# Designing a minibinder for a universal stress protein

The target is a universal stress protein from Fulvivirgaceae.

Target sequence: MIQKVLIPTDFTIESLNTVKYLLNSYPTTTTFDIILFFGFRLPDSTIELMYFSKSRLMDDVSNPEFEEACVYIKKDHVGQIHSLRLDIFTGINMAAFQNYLEANHIERVCVSVKHQLKLPHKRSFNTLPFIYKSGIDIQEVDRSAITEKEYSGGKLI

Starting binder: DRRVARRRFRKVAREIFRELEKIKNTSSDYQFYQDLVEKIIRQARRFLRDAEENGDDNDEDDEIFEFLLRKLIIILVPLRRLAQ

Computed backbone of the complex, before any changes:
């Protein structure tokens, strides 16, 4: 019973509330593989490509407070989180996003309607248009009190 | 020697696409590395073509090509780990 969930992040503590909301909406017997992701356009110039690496990008966009919060969430929810990892979507069209979802076996995407995602890098882009047009199941974790009651009741629908 | 450099480049490119094919359906990193590798290979091919046309006048281009080739070789490390 491991559910595979994709959650957009902007590397702010506030963006992690979507993770907390998800985990608090299900019974502790439900386990998740969570991918936190953002959209990023790879550089095109030779000079930028020569010095580009995944690790350097992550150093630029991430921060110690965000990373510590991820560690705390994993520790505080050890029975519910099978994995929590950061990932990068570099596709330029809907077909690329569909392939990304399929390759990761994503069952649904969880989003916040209260937190507007910031762009953490000049090359980052908003993935919400891809998410909402993909046809995948979307869970808006913070839309209403009725929805919150259903999530916090711990029932799988 | 540019003939040797071209041969090394083709060998590295073949190895990269072989490892990418192994992870195509099983890794989220497939798209990231495919996109990155294709961009680097495109730039490396450009410098190979320019070196053929200009000869020794492009020592800077030869250095850039070798840097790009080394970067491709470094990318093989995470690809092989993912393919296991």
């Amino acid at each position: 019973m491991i559910q595979k969930v994709l959650i957009p992040t902007d590397f702010t503590i506030e963006s992690l509330n979507t993770v907390k909301y998800l985990l608090n909406s299900y019974p502790t017997t439900t386990t998740f593989d969570i991918i936190l992701f953002f959209g990023f356009r790879l550089p095109d110039s030779t000079i930028e490509l020569m010095y580009f690496s995944k690790s350097r990008l992550m150093d630029d966009v991430s921060n110690p407070e965000f990373e510590e919060a991820c560690v705390y969430i994993k520790k505080d929810h050890v029975g519910q989180i099978h994995s929590l990892r950061l990932d990068i979507f570099t596709g330029i069209n809907m077909a690329a996003f569909q392939n990304y979802l399929e390759a990761n076996h994503i069952e649904r995407v969880c989003v916040s309607v209260k937190h507007q995602l910031k762009l953490p890098h000049k090359r980052s882009f908003n993935t919400l248009p891809f998410i909402y047009k993909s046809g995948i199941d979307i869970q808006e974790v913070d839309r209403s009190a009725i929805t919150e009651k259903e999530y916090s009741g711990g029932k799988l629908i | 020697d540019r003939r040797v450099a071209r041969r090394r480049f083709r060998k590295v490119a073949r190895e990269i696409f072989r490892e990418l094919e192994k992870i195509k359906n099983t890794s989220s990193d497939y798209q990231f590395y495919q996109d990155l590798v294709e961009k680097i290979i495109r730039q490396a091919r450009r410098f190979l073509r320019d070196a053929e046309e200009n000869g020794d006048d492009n020592d800077e281009d030869d250095e850039i090509f070798e840097f790009l080739l080394r970067k491709l070789i470094i990318i093989l490390v995470p690809l092989r780990r993912l393919a296991q």

Every structure and binding outcome here is a computed prediction, and none has been measured.

## Helix 2 near the target's Lys54 and Thr90

Problem 1. Binder Asp29 forms a salt bridge with target Lys54 but lies near the like-charged target Asp87. Binder Gln31 only brushes the target around Thr90 and Tyr100. What does Asp29Glu+Gln31Leu do?

Solution. The pair is predicted to be advantageous and becomes the working design. Glu29 keeps the salt bridge without the close approach to Asp87, and Leu31 packs against target Tyr100. Reduced repulsion, added hydrophobic contact or both could explain the gain.

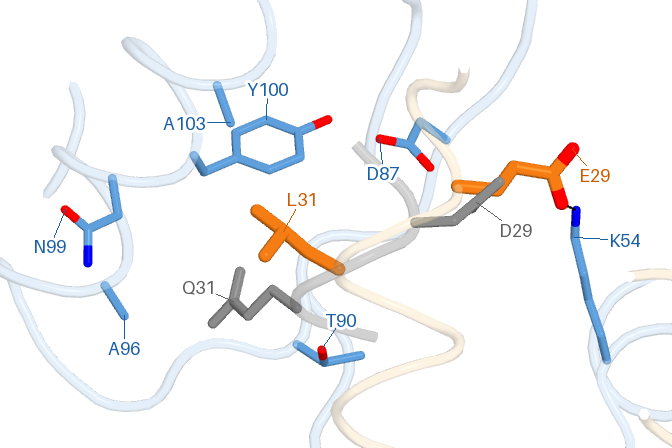
Asp29Glu+Gln31Leu near target Lys54, Asp87 and Tyr100, with old side chains gray, new ones orange and target residues blue. These views use one predicted model apiece and draw its polar contacts as dashes; the description keeps to bonds found in a majority of the models.

Problem 2. Binder Phe32 rests against target Phe52, Lys54, Ile88 and Thr90. How does Phe32Arg fare?

Solution. This substitution is predicted to be severely damaging, leaving no reliable model of the complex. Arginine probably suits this largely nonpolar patch poorly, and it would bring a positive charge close to Lys54.

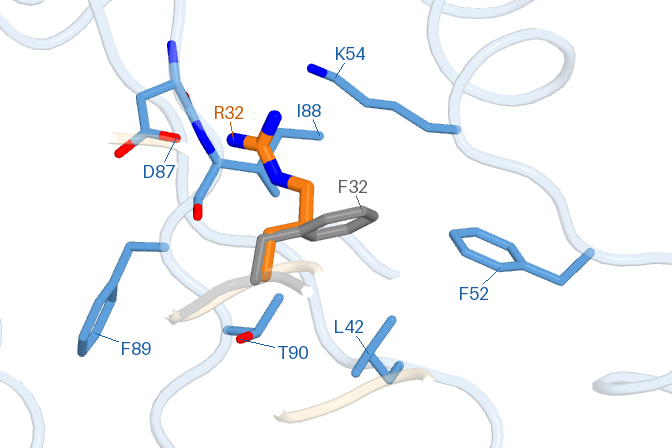
Phe32Arg with target Phe52, Lys54, Ile88 and Thr90.

Problem 3. Binder Asp35 hydrogen-bonds to target Thr90. What follows from Asp35Val?

Solution. Heavy damage is predicted, and the binder cannot be placed with confidence. Valine's side chain makes no hydrogen bonds, so losing the link to Thr90 is a likely cause.

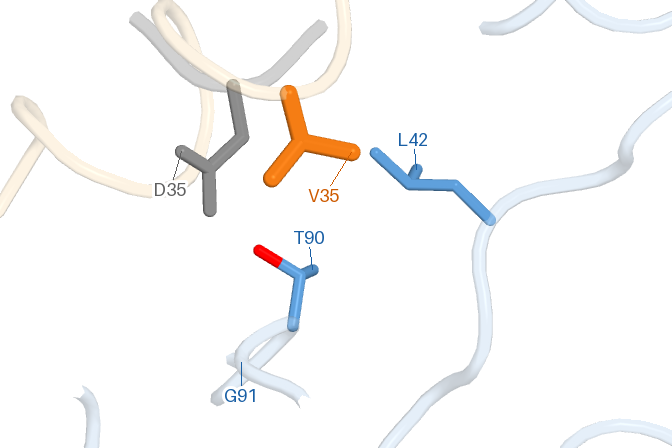
Asp35Val beside target Leu42, Thr90 and Gly91.

## The binder's periphery and the middle of helix 2

Problem 4. Binder Pro78, in helix 3, has no consistent contact with the target. What is the effect of Pro78Tyr?

Solution. The mutant is predicted to be advantageous and takes over as the working design. Tyr78 makes no consistent contact either, so the interface offers no explanation. Proline interrupts helical hydrogen bonding, and replacing it may steady helix 3.

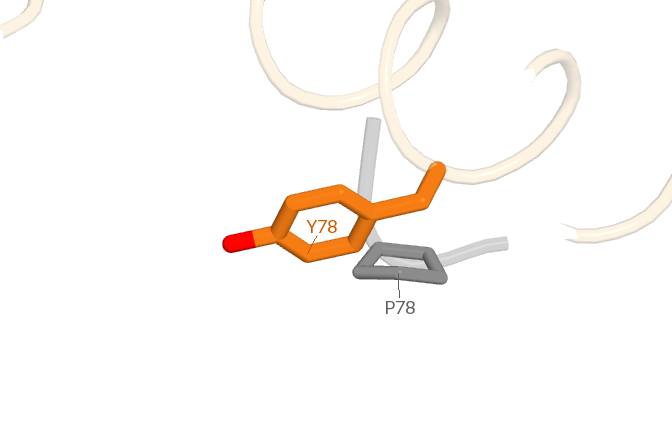
Pro78Tyr, with no target residue near enough to draw.

Problem 5. Binder Lys39 packs against target Leu42 and Leu49 and forms a salt bridge with target Asp44. Binder Gly55 lies in a loop, without lasting target contact. What happens with Lys39Gln+Gly55Asn?

Solution. Together they are predicted to be very damaging. The binder shifts, and Gln39 only grazes target Leu42, Pro43, Asp44 and Leu49, while Asn55 still has no lasting contact. The lost salt bridge or an altered loop could contribute, but this mutant cannot separate them.

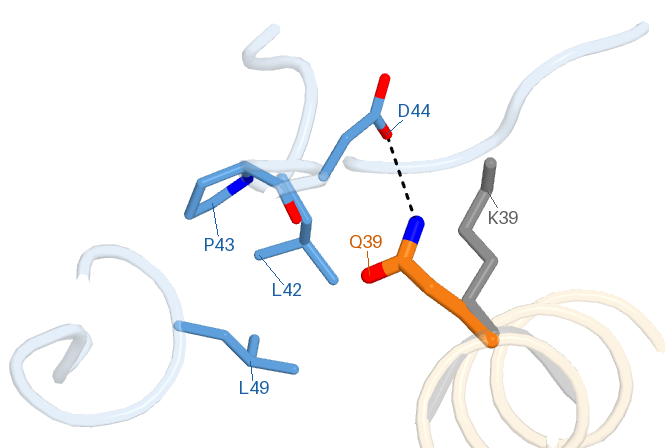
Lys39Gln with target Leu42, Pro43, Asp44 and Leu49.

Problem 6. Binder Arg7, in helix 1, does not regularly touch the target. What does Arg7Ala change?

Solution. The substitution is predicted to be tolerated, with about the same standing as the working design, which is kept. Ala7 also stays out of the interface, and alanine is well suited to a helix.

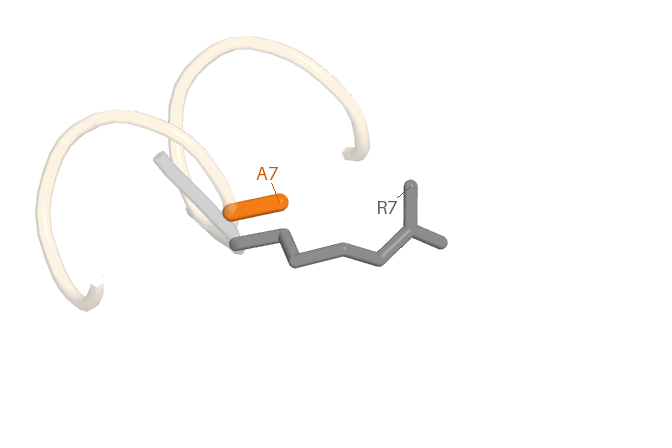
Arg7Ala, with no target residue within drawing range.

Problem 7. Binder Phe32 contacts target Phe52, Lys54, Ile88 and Thr90. Binder Gln43 hydrogen-bonds to the backbone of target Asp44 and to target Thr46, against which it also packs. How does Phe32Leu+Gln43Glu compare?

Solution. The pair is predicted to be highly damaging, and no dependable binding arrangement emerges. Leucine may cover the patch less fully than an aromatic ring. Glutamate lacks glutamine's hydrogen-bond donor and adds negative charge near Asp44. Either could be responsible.

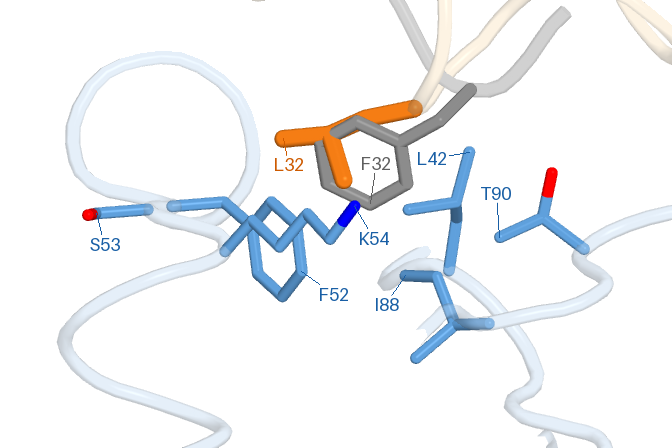
Phe32Leu among target Leu42, Phe52, Lys54, Ile88 and Thr90.

Problem 8. Binder Lys39 touches target Leu42 and Leu49 and pairs with target Asp44, while binder Phe47 leans on target Thr46. What comes of Lys39Gln+Phe47Ile?

Solution. This combination is predicted to be tolerated, bringing no clear change, and is not carried forward. Gln39 hydrogen-bonds to the backbone of target Pro43 and packs against Pro43, Asp44 and Leu49. Ile47 scarcely reaches Thr46. Binder Gln43 gains contact with Leu49, and binder Ile64 picks up target Met50 as binder Lys71 lets it go. These new contacts may offset the missing salt bridge, which is evidently dispensable in this setting.

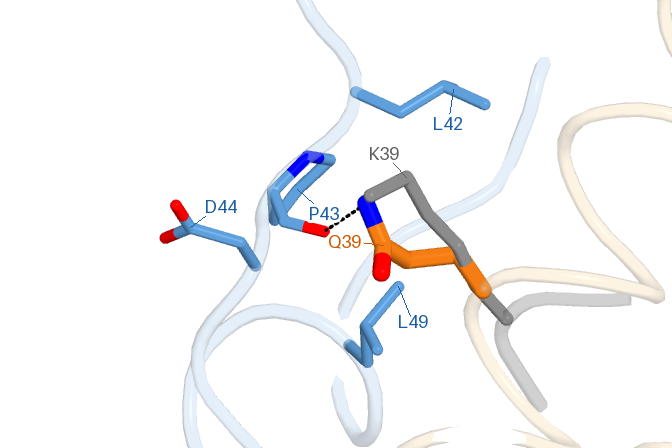
Lys39Gln beside target Leu42, Pro43, Asp44 and Leu49.

## Helices 2 and 3 around the target's Leu49 and Met50

Problem 9. Binder Phe47 packs against target Thr46, and binder Ile64, in helix 3, lightly touches target Thr46 and Met50. What does Phe47Ile+Ile64Glu do?

Solution. The prediction is that this pair is advantageous, making it the new working design. Ile47 hardly touches Thr46, but Glu64 packs against both Thr46 and Met50. Binder Gln43 now rests on target Leu49, and binder Leu68 on Met50. The smaller residue at 47 and the longer one at 64 may let the helices settle more snugly, though neither substitution is tested alone.

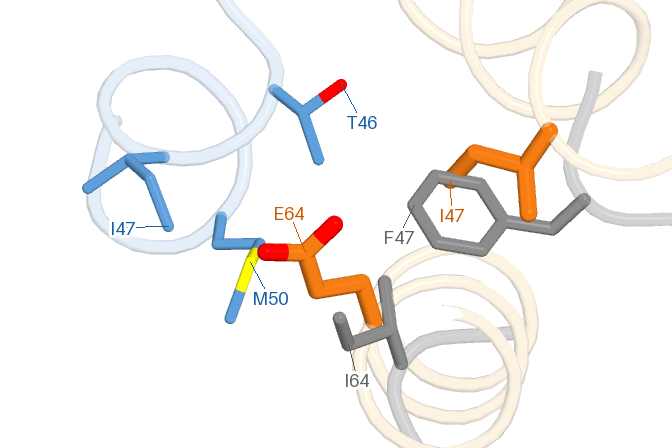
Phe47Ile+Ile64Glu with target Thr46, Ile47 and Met50.

Problem 10. Binder Lys39 retains its contacts with target Leu42, Asp44 and Leu49, and binder Ile40 also packs against Leu49. What is the result of Lys39Gln+Ile40Tyr?

Solution. The mutant is predicted to be severely damaging, with no trustworthy placement on the target. Since Gln39 is tolerated in mutant 8, suspicion falls on the bulky tyrosine crowding Leu49. The surrounding design has changed, however, so Gln39 may share the blame.

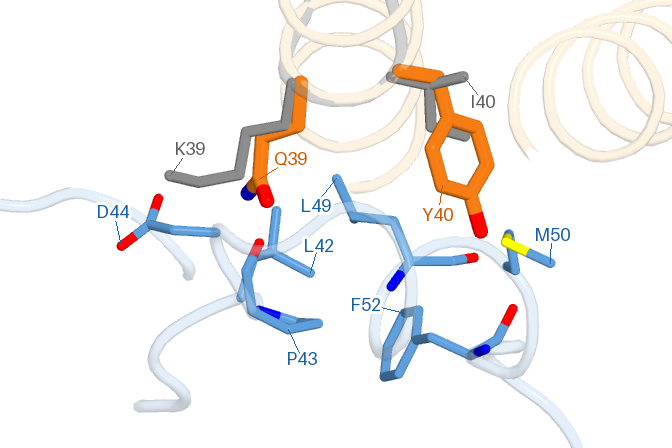
Lys39Gln+Ile40Tyr with target Leu42, Asp44, Leu49 and Met50.

Problem 11. Binder Lys71 lies along target Leu49 and Met50 and hydrogen-bonds to the backbone of target Phe52. Binder Lys39 bridges to target Asp44. How does Lys39Gln+Lys71Asn fare?

Solution. Changing both lysines is predicted to be strongly damaging, and the model of the complex becomes uncertain. Asparagine is probably too short to reproduce Lys71's packing and hydrogen bond, although losing the salt bridge may add to the effect.

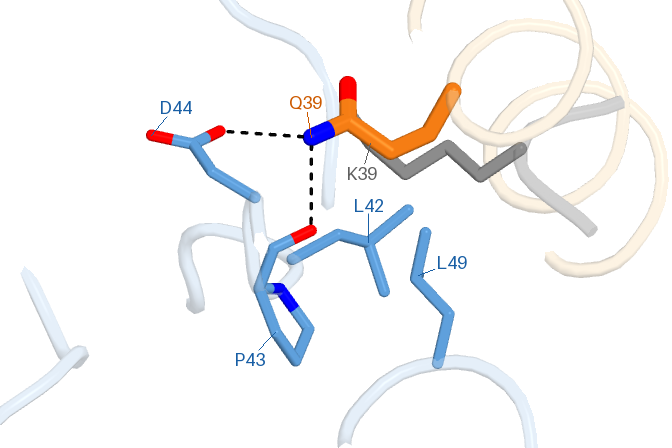
Lys39Gln near target Leu42, Pro43, Asp44 and Leu49.

## The target's Met50 to Lys54 stretch and the loop before helix 2

Problem 12. Binder Glu29 pairs with target Lys54, and binder Phe32 sits against target Phe52, Lys54, Ile88 and Thr90. What happens with Glu29Trp+Phe32Trp?

Solution. Major damage is predicted, and the binder finds no convincing position. Trp29 cannot form the salt bridge, and Trp32 may be too large for the patch. Their separate effects are unknown.

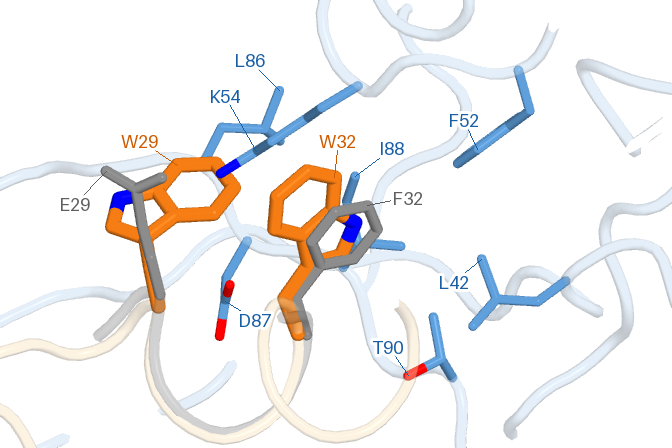
Glu29Trp+Phe32Trp with target Phe52, Lys54, Asp87, Ile88 and Thr90.

Problem 13. Binder Phe67 packs against target Met50 and Tyr51, while binder Lys39 contacts target Leu42, Asp44 and Leu49. What follows from Lys39Gln+Phe67Val?

Solution. This mutant is predicted to be very damaging and yields no reliable complex. Valine probably cannot span Met50 and Tyr51 as the ring does, but a contribution from Gln39 remains possible.

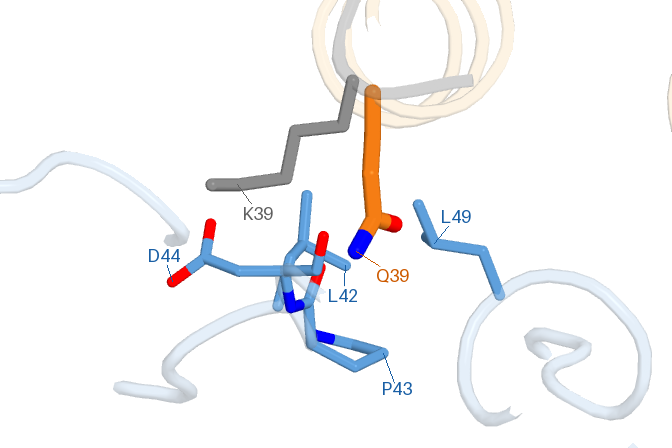
Lys39Gln alongside target Leu42, Pro43, Asp44 and Leu49.

Problem 14. Binder Thr26, in the loop before helix 2, makes no sustained target contact. What is the effect of Thr26Asn?

Solution. The substitution is predicted to be highly damaging, with the binder's position left unresolved. Target contacts do not account for this. Threonine may help shape the loop that positions helix 2.

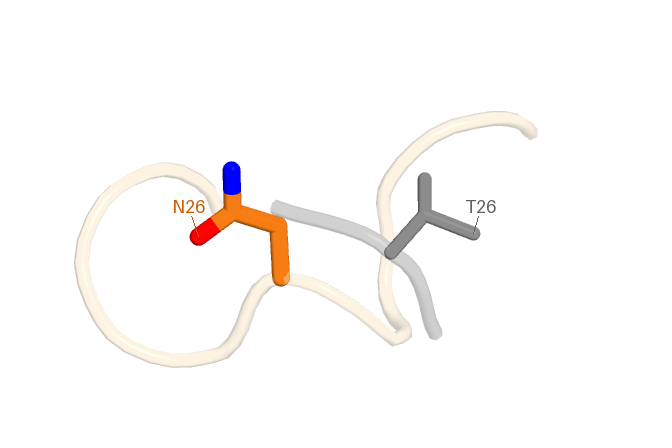
Thr26Asn, with no target residue close enough to show.

Problem 15. Binder Leu68, in helix 3, packs against target Met50. How does Leu68Asn compare?

Solution. Asparagine here is predicted to be severely damaging, and no confident model of binding remains. Its polar amide is probably a poor partner for methionine, and it also favors a helix less than leucine does.

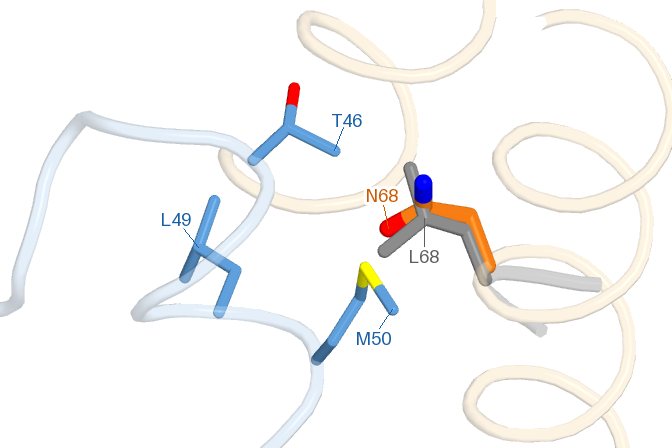
Leu68Asn with target Thr46, Leu49 and Met50.

## What the target wants from a binder

The best design overall is mutant 9, which carries Asp29Glu+Gln31Leu+Phe47Ile+Ile64Glu+Pro78Tyr. It is predicted to be far better than the starting binder, and its interface is modelled with confidence.

Final binder: DRRVARRRFRKVAREIFRELEKIKNTSSEYLFYQDLVEKIIRQARRILRDAEENGDDNDEDDEEFEFLLRKLIIILVYLRRLAQ

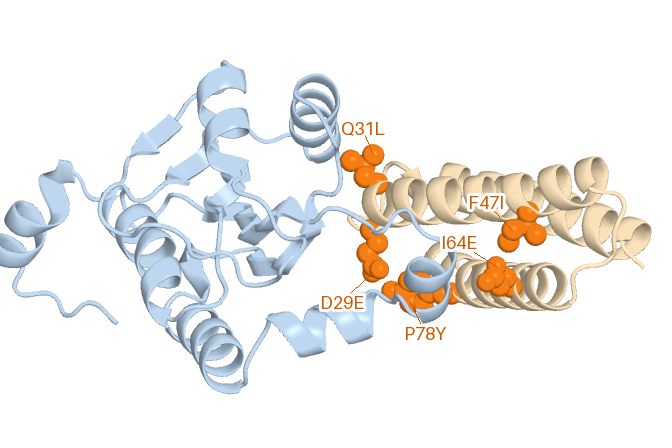
The final complex, with the target pale blue, the binder pale orange and side chains that differ from the start as orange spheres.

On binder helix 2, the predictions favor an acidic residue at 29 facing target Lys54, leucine at 31 against target Tyr100, phenylalanine at 32 on the patch around target Phe52 and Ile88, and a hydrogen-bonding side chain at 35 for target Thr90. Binder Leu36, Lys39, Ile40 and Gln43 continue the interface across target Leu42 to Leu49. Lysine is the safer choice at 39, since glutamine is tolerated in only one combination.

On binder helix 3, they favor surrounding target Met50 with Glu64, adopted together with Ile47, and the hydrophobic Phe67 and Leu68. The long Lys71 adds packing and reaches the backbone of target Phe52. Away from the interface, they prefer tyrosine to proline at binder position 78 and threonine to asparagine at 26.

The predictions argue against arginine at binder position 32, valine at 35 and asparagine at 68. On the weaker evidence of paired substitutions, they also discourage resizing Phe32, enlarging Ile40, making position 43 acidic and shortening Phe67 or Lys71.